# A helical minibinder against a lambda phage conserved protein

An aspartate stood out on the target's binding face, a negative charge beside a stretch of glycine, alanine and branched nonpolar side chains. The target was the lambda phage conserved protein from Alteromonadales.

Target sequence: MDNEKIRKLRELIDDVANSSTKKSAAPYAQKLDSMVANIIGDLNGYTAGKLTEAVIYAKEASGEVSNRENLLSSMRNSWAVFESDVINGDSGKQKK

Starting binder, 64 residues: SKERGRRIYRLKLEIKRLFFELLQRAGDRAQPVVGELWKRTVATESIEELERILEEVKEELRKV

All structures and binding outcomes described here were computed estimates, and none was measured.

The binder met the target with two helices. On the first, K16 formed a salt bridge with that aspartate, target D33, while L13, F20 and L23 packed along a target helix. On the second, W38 hydrogen-bonded to the backbone of D33. Each design was made from, and compared with, the parent, meaning the best design up to that point.

## F20->H + G27->S

Binder F20 lay against target G49 and E53, and loop residue G27 grazed target G45. With histidine and serine in their places, the design scored far below the parent. H20 hydrogen-bonded to E53 but lost G49, while S27 added nothing. The polar bond may have been a poor trade for a ring covering glycine.

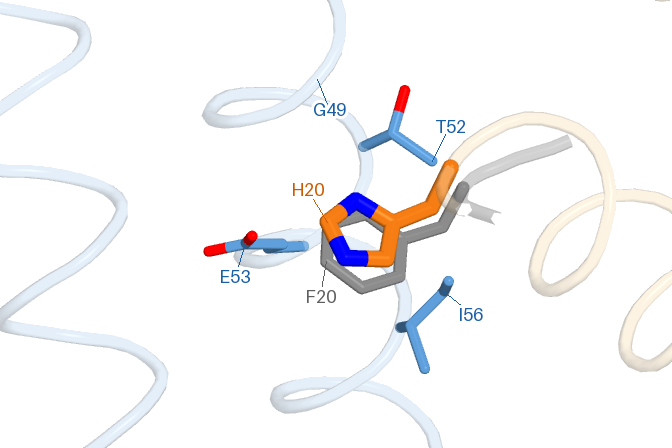
F20->H near target G49 and E53, with the old side chain gray, the new one orange and target residues blue. The close-ups each come from a single predicted structure, whose polar contacts are dashed; a bond that most other predictions lack is treated as absent in the text.

## K2->Q + K39->Y

Binder K2 sat near the like charge of target K23, and K39 rested on target A37. The replacements were predicted to destabilize the complex severely. No reliable pose emerged, so any relief of repulsion could not be weighed against the added bulk of tyrosine.

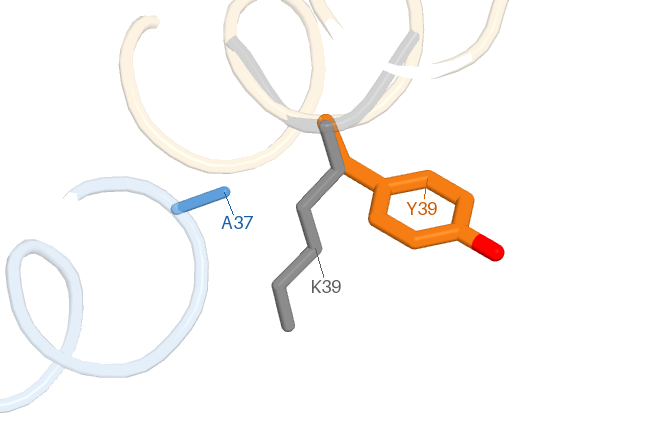
K39->Y beside target A37, overlaid on the parent's pose.

## R6->V + Q31->N

Binder R6 had no lasting target contact, whereas Q31 hydrogen-bonded to the backbone of target G41 and L43. The design fell far below the parent, and its placement was uncertain. Asparagine may have held its amide out of reach, or valine may have weakened the first helix.

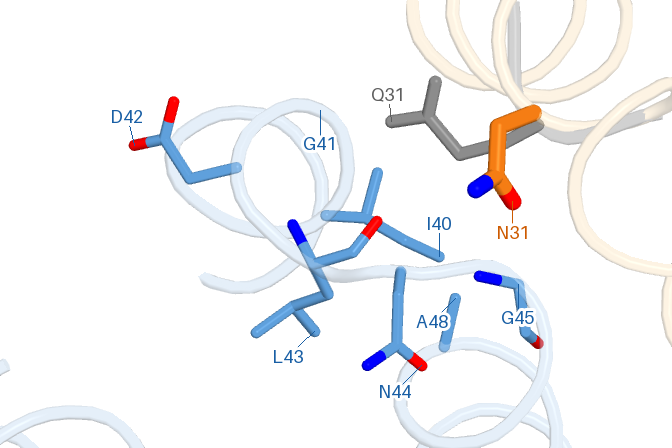
Q31->N near target G41 and L43, overlaid on the parent's pose.

## Y9->F + D28->L

Binder Y9 leaned on target K22, and D28 hydrogen-bonded to the backbone of target G45. A large destabilization was predicted, with no dependable binding geometry. Leucine's side chain cannot accept a hydrogen bond, a plausible cost, although the tyrosine hydroxyl was removed too.

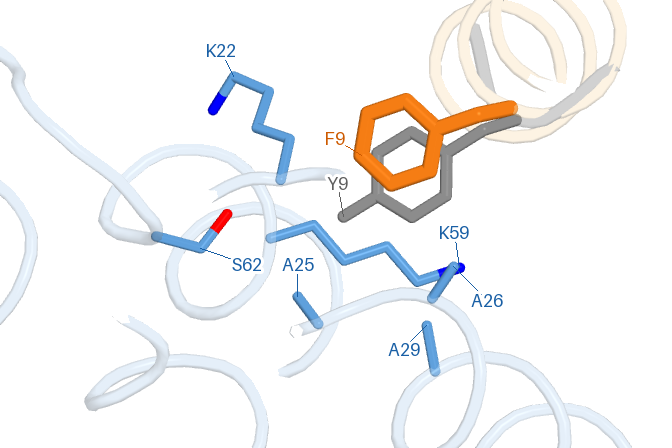
Y9->F near target K22, superimposed on the parent.

## R17->E + L23->K

Binder R17 touched target I56 and formed a salt bridge with E60, while L23 covered target G45, A48 and G49. This design scored far below the parent and could not be placed reliably. Glutamate may have repelled E60, and lysine probably suited the small, uncharged patch poorly.

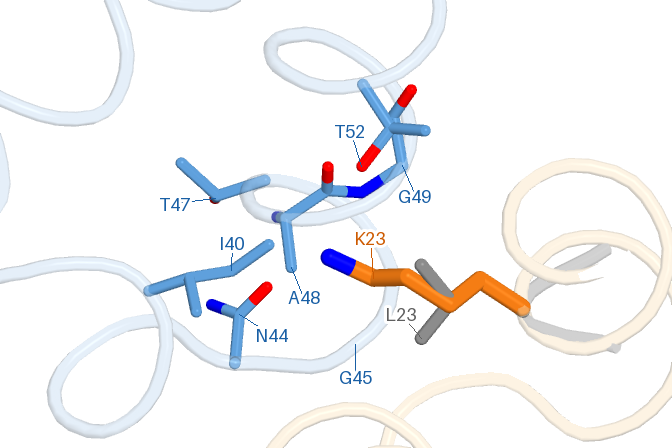
L23->K near target G45, A48 and G49, in the parent's pose.

## F19->Y + W38->S

Binder F19 only brushed target T52, but W38 packed against V36, A37, I40 and T52 besides bonding to D33. The pair was predicted to destabilize the complex greatly. No clear pose remained, plausibly because serine could not fill the space left by the indole ring.

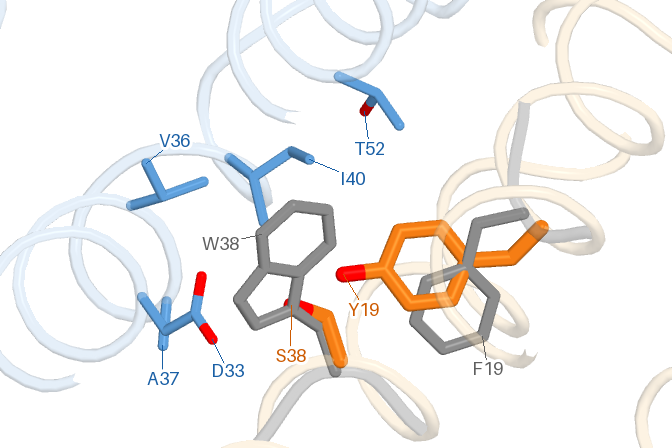
F19->Y + W38->S near target V36, I40 and T52, overlaid on the parent's pose.

## G27->L + Q31->R

Binder G27 skimmed target G45, and Q31 bonded to the backbone of target G41 and L43. The design came in far below the parent, without a trustworthy pose. Either larger side chain might have crowded this turn of the target.

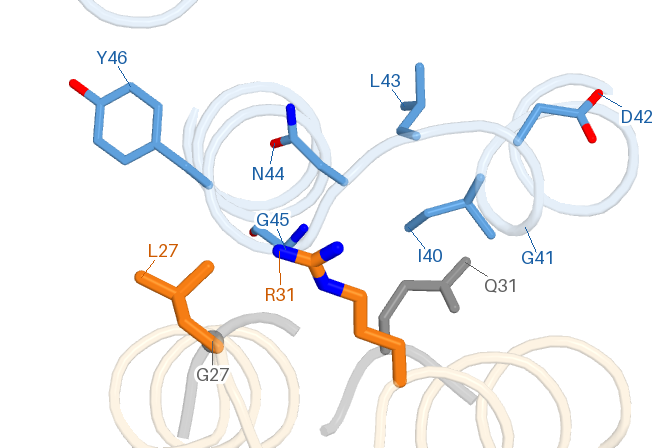
G27->L + Q31->R near target G41, L43 and G45, superimposed on the parent.

## Y9->E + R17->I

Binder Y9 contacted target K22, and R17 lay across target I56 while pairing with E60. These replacements were predicted to stabilize the complex greatly, and the design succeeded the starting binder as parent.

E9 made no steady contact, and I17 kept I56 without the salt bridge, so the contacts alone did not explain the gain. Isoleucine may have offered I56 a better nonpolar partner than flexible arginine, but neither replacement was tested alone.

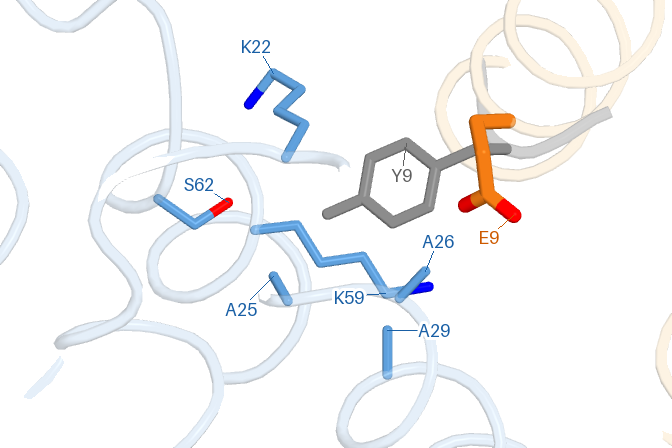
Y9->E near target K22 and K59.

## F20->W + D28->H

In the new parent, F20 still covered target G49 and E53, and D28 bonded to the backbone of target G45. The design scored far below that parent. W20 hydrogen-bonded to E53 but left G49, as histidine had, and H28 scarcely reached G45. Either loss could have outweighed the new bond.

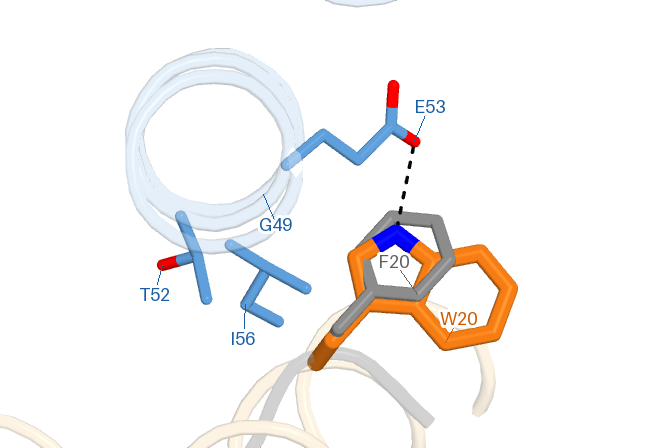
F20->W near target G49 and E53.

## I17->V + V42->L

Binder I17 met target I56, and V42 sat against target D33 and S34. These conservative replacements were predicted to destabilize the complex. Both new residues kept the same partners, so the cause was not evident from the contacts, though a one-carbon change at either position may have worsened the fit.

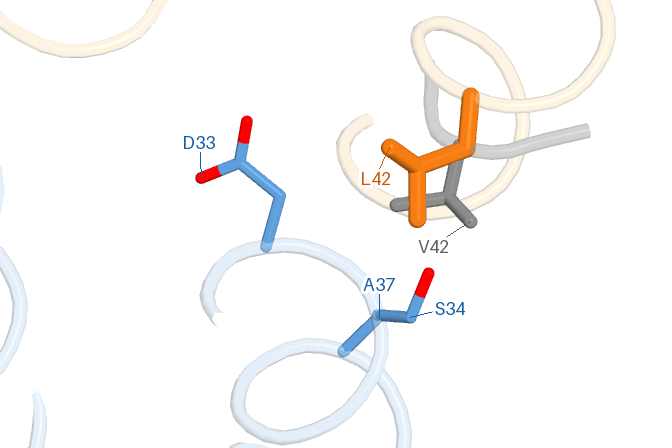
V42->L beside target D33, S34 and A37.

## L13->E + K39->A

Binder L13 packed against target I56 and K59, and K39 against target A37. The result lay far below the parent, with no settled pose. Glutamate may have put charge against nonpolar I56, while alanine offered A37 less surface.

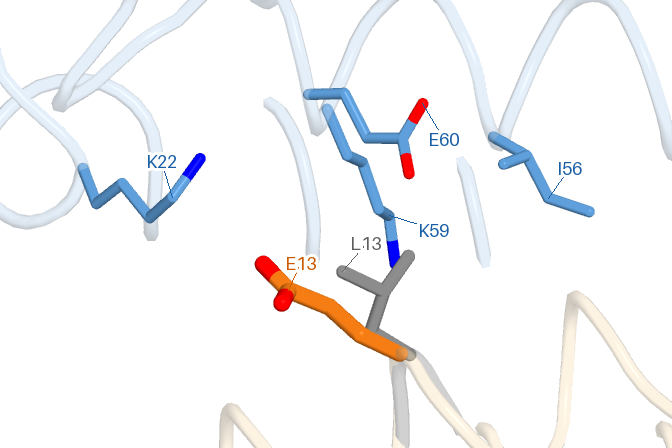
L13->E near target I56 and K59, in the parent's pose.

## G35->W + W38->K

Binder G35 lightly touched target I40, next to where W38 covered V36, A37, I40 and T52. Shifting the tryptophan by a helical turn was predicted to destabilize the complex severely. The geometry was unresolved, but there may have been no room for a ring at 35, and lysine was probably a poor substitute at 38.

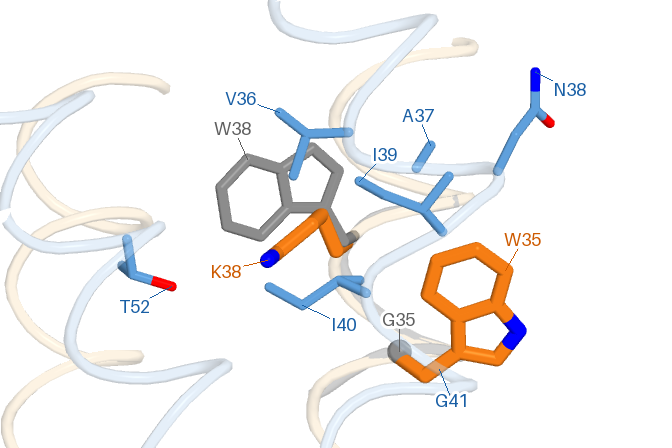
G35->W + W38->K near target A37 and I40, overlaid on the parent's pose.

## L23->P + Q31->R

In this parent, L23 rested on target A48 and G49, while Q31 only skirted target I40, G41, L43 and G45. The design scored far below it and lacked a reliable pose. Proline probably distorted the first helix, and arginine may again have been too large.

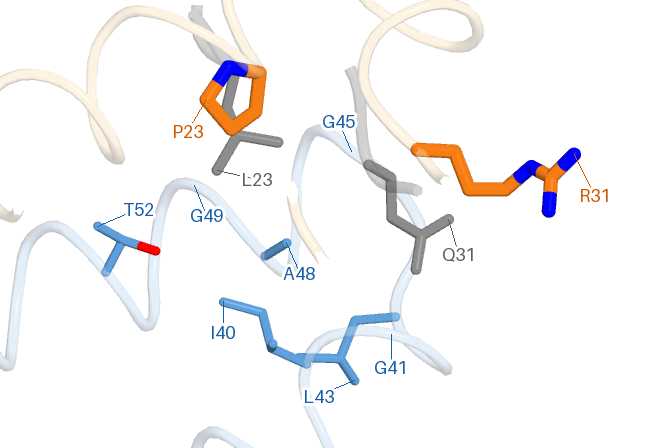
L23->P + Q31->R near target G41, A48 and G49, superimposed on the parent.

## D28->L + K39->R

Binder D28 held the backbone of target G45, and K39 touched target A37. The prediction was a much less stable complex of uncertain arrangement. Since arginine preserved the charge at 39, losing the acceptor at 28 seemed the likelier cause, though this was not isolated.

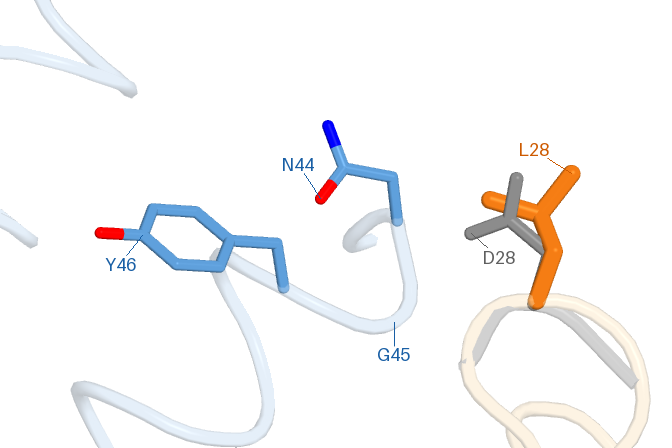
D28->L near target N44 and G45, in the parent's pose.

## V34->E + V42->H

Binder V34 made marginal contact with target I40, and V42 lay on target D33 and S34. The design dropped far below the parent, and no convincing pose was found. A charge near I40 or a bulky polar ring at 42 could have been responsible.

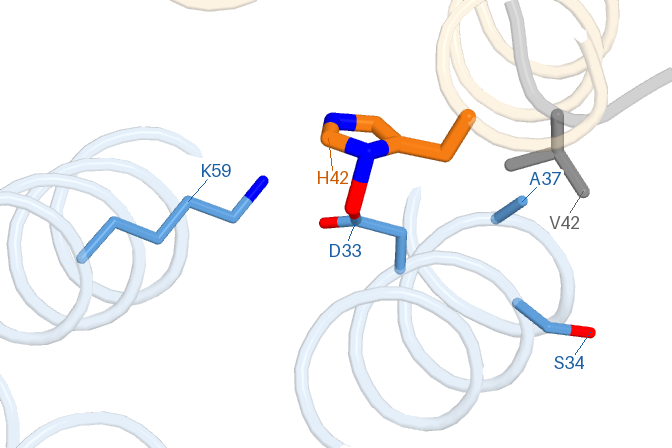
V42->H near target D33 and S34.

## L23->H + V42->H

Binder L23 covered target A48 and G49, and V42 met target D33 and S34. Two histidines there were predicted to destabilize the complex greatly. Their contacts could not be assigned, but polar rings perhaps fitted poorly where aliphatic groups had packed.

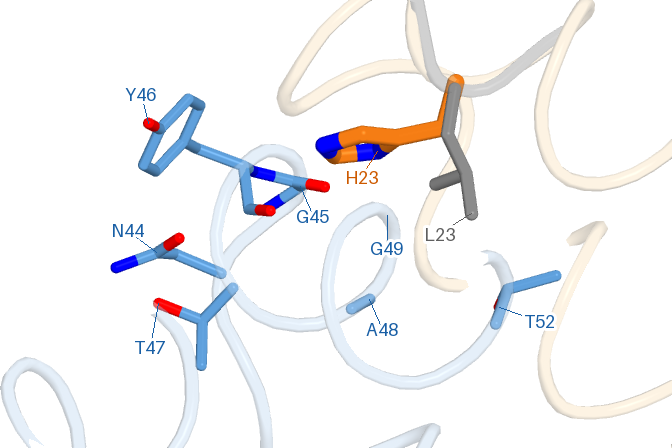
L23->H near target A48 and G49, overlaid on the parent's pose.

## K39->M + V42->H

Binder K39 and V42 contacted neighboring target residues, the former A37 and the latter D33 and S34. The design scored far below the parent. M39 and H42 retained those partners, leaving the loss unexplained by contacts. All three designs with H42 fared badly, which cast suspicion on it without isolating it.

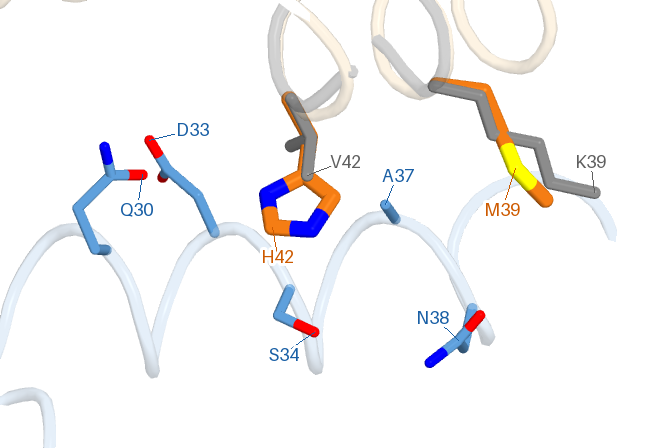
K39->M + V42->H beside target D33, S34 and A37.

## K16->R + V42->A

Binder K16 paired with target D33 and packed against V55 and I56, near the like charge of K59, while V42 touched target D33 and S34. The replacements were predicted to destabilize the complex. R16 kept the salt bridge and stayed near K59 but lost V55, and A42 lost S34. Preserving the charge pair apparently did not make up for the altered packing.

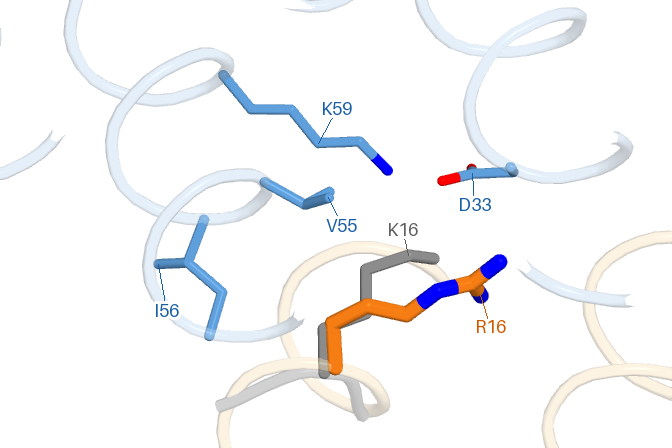
K16->R among target D33, V55, I56 and K59.

## E9->R + Q31->T

Binder E9 had no steady partner, and Q31 only brushed the target around G41 and L43. This design scored above the parent, and both replacements were kept.

R9 packed against target K22 despite their like charges. T31 lay on G41 and hydrogen-bonded to the backbone of L43, perhaps because a compact hydroxyl side chain suited the close approach there. Either position could have supplied the gain.

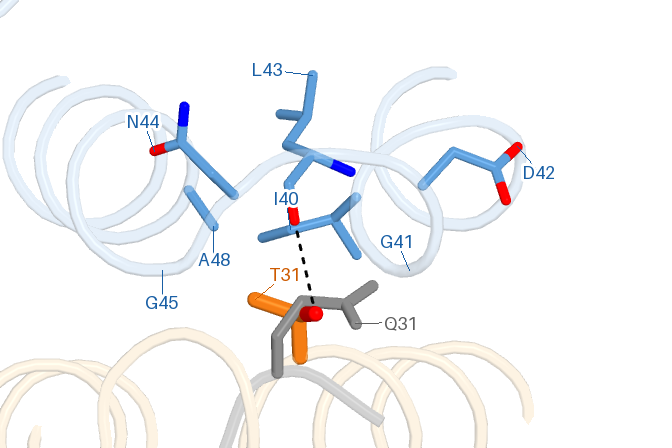
Q31->T near target G41 and L43.

## Y9->R + R17->I + Q31->T: what the target favored

The best design overall carried these three replacements. It scored far above the starting binder, and its interface was predicted with confidence.

Final sequence: SKERGRRIRRLKLEIKILFFELLQRAGDRATPVVGELWKRTVATESIEELERILEEVKEELRKV

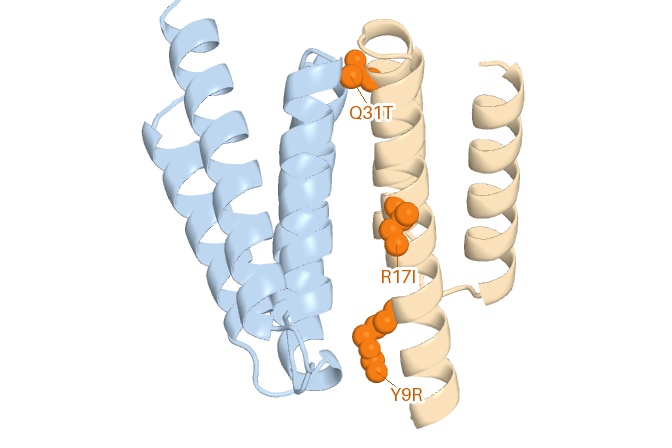
The final complex, with the target pale blue, the binder pale orange and side chains differing from the start as orange spheres.

The predictions favored a closely fitted nonpolar face. On the binder's first helix, aliphatic L13 and I17 shared target I56, the ring of F20 covered G49 and E53, and L23 lay on A48 and G49. On the second, W38 spanned target V36, A37, I40 and T52, with K39 on A37 and compact V42 on D33 and S34.

The favored polar contacts were a lysine at binder position 16 for target D33, and an aspartate at 28 and a threonine at 31 for the backbone of target G45 and L43. Position 9 accommodated either charge, and the salt bridge to target E60 was dispensable.

Because replacements came in pairs, the cautions remained inferences. The predictions disfavored removing W38 or D28, putting charge at 13 or 23, proline or histidine at 23, asparagine or arginine at 31, resizing V42, and trading the packing of F20 on target G49 for a hydrogen bond.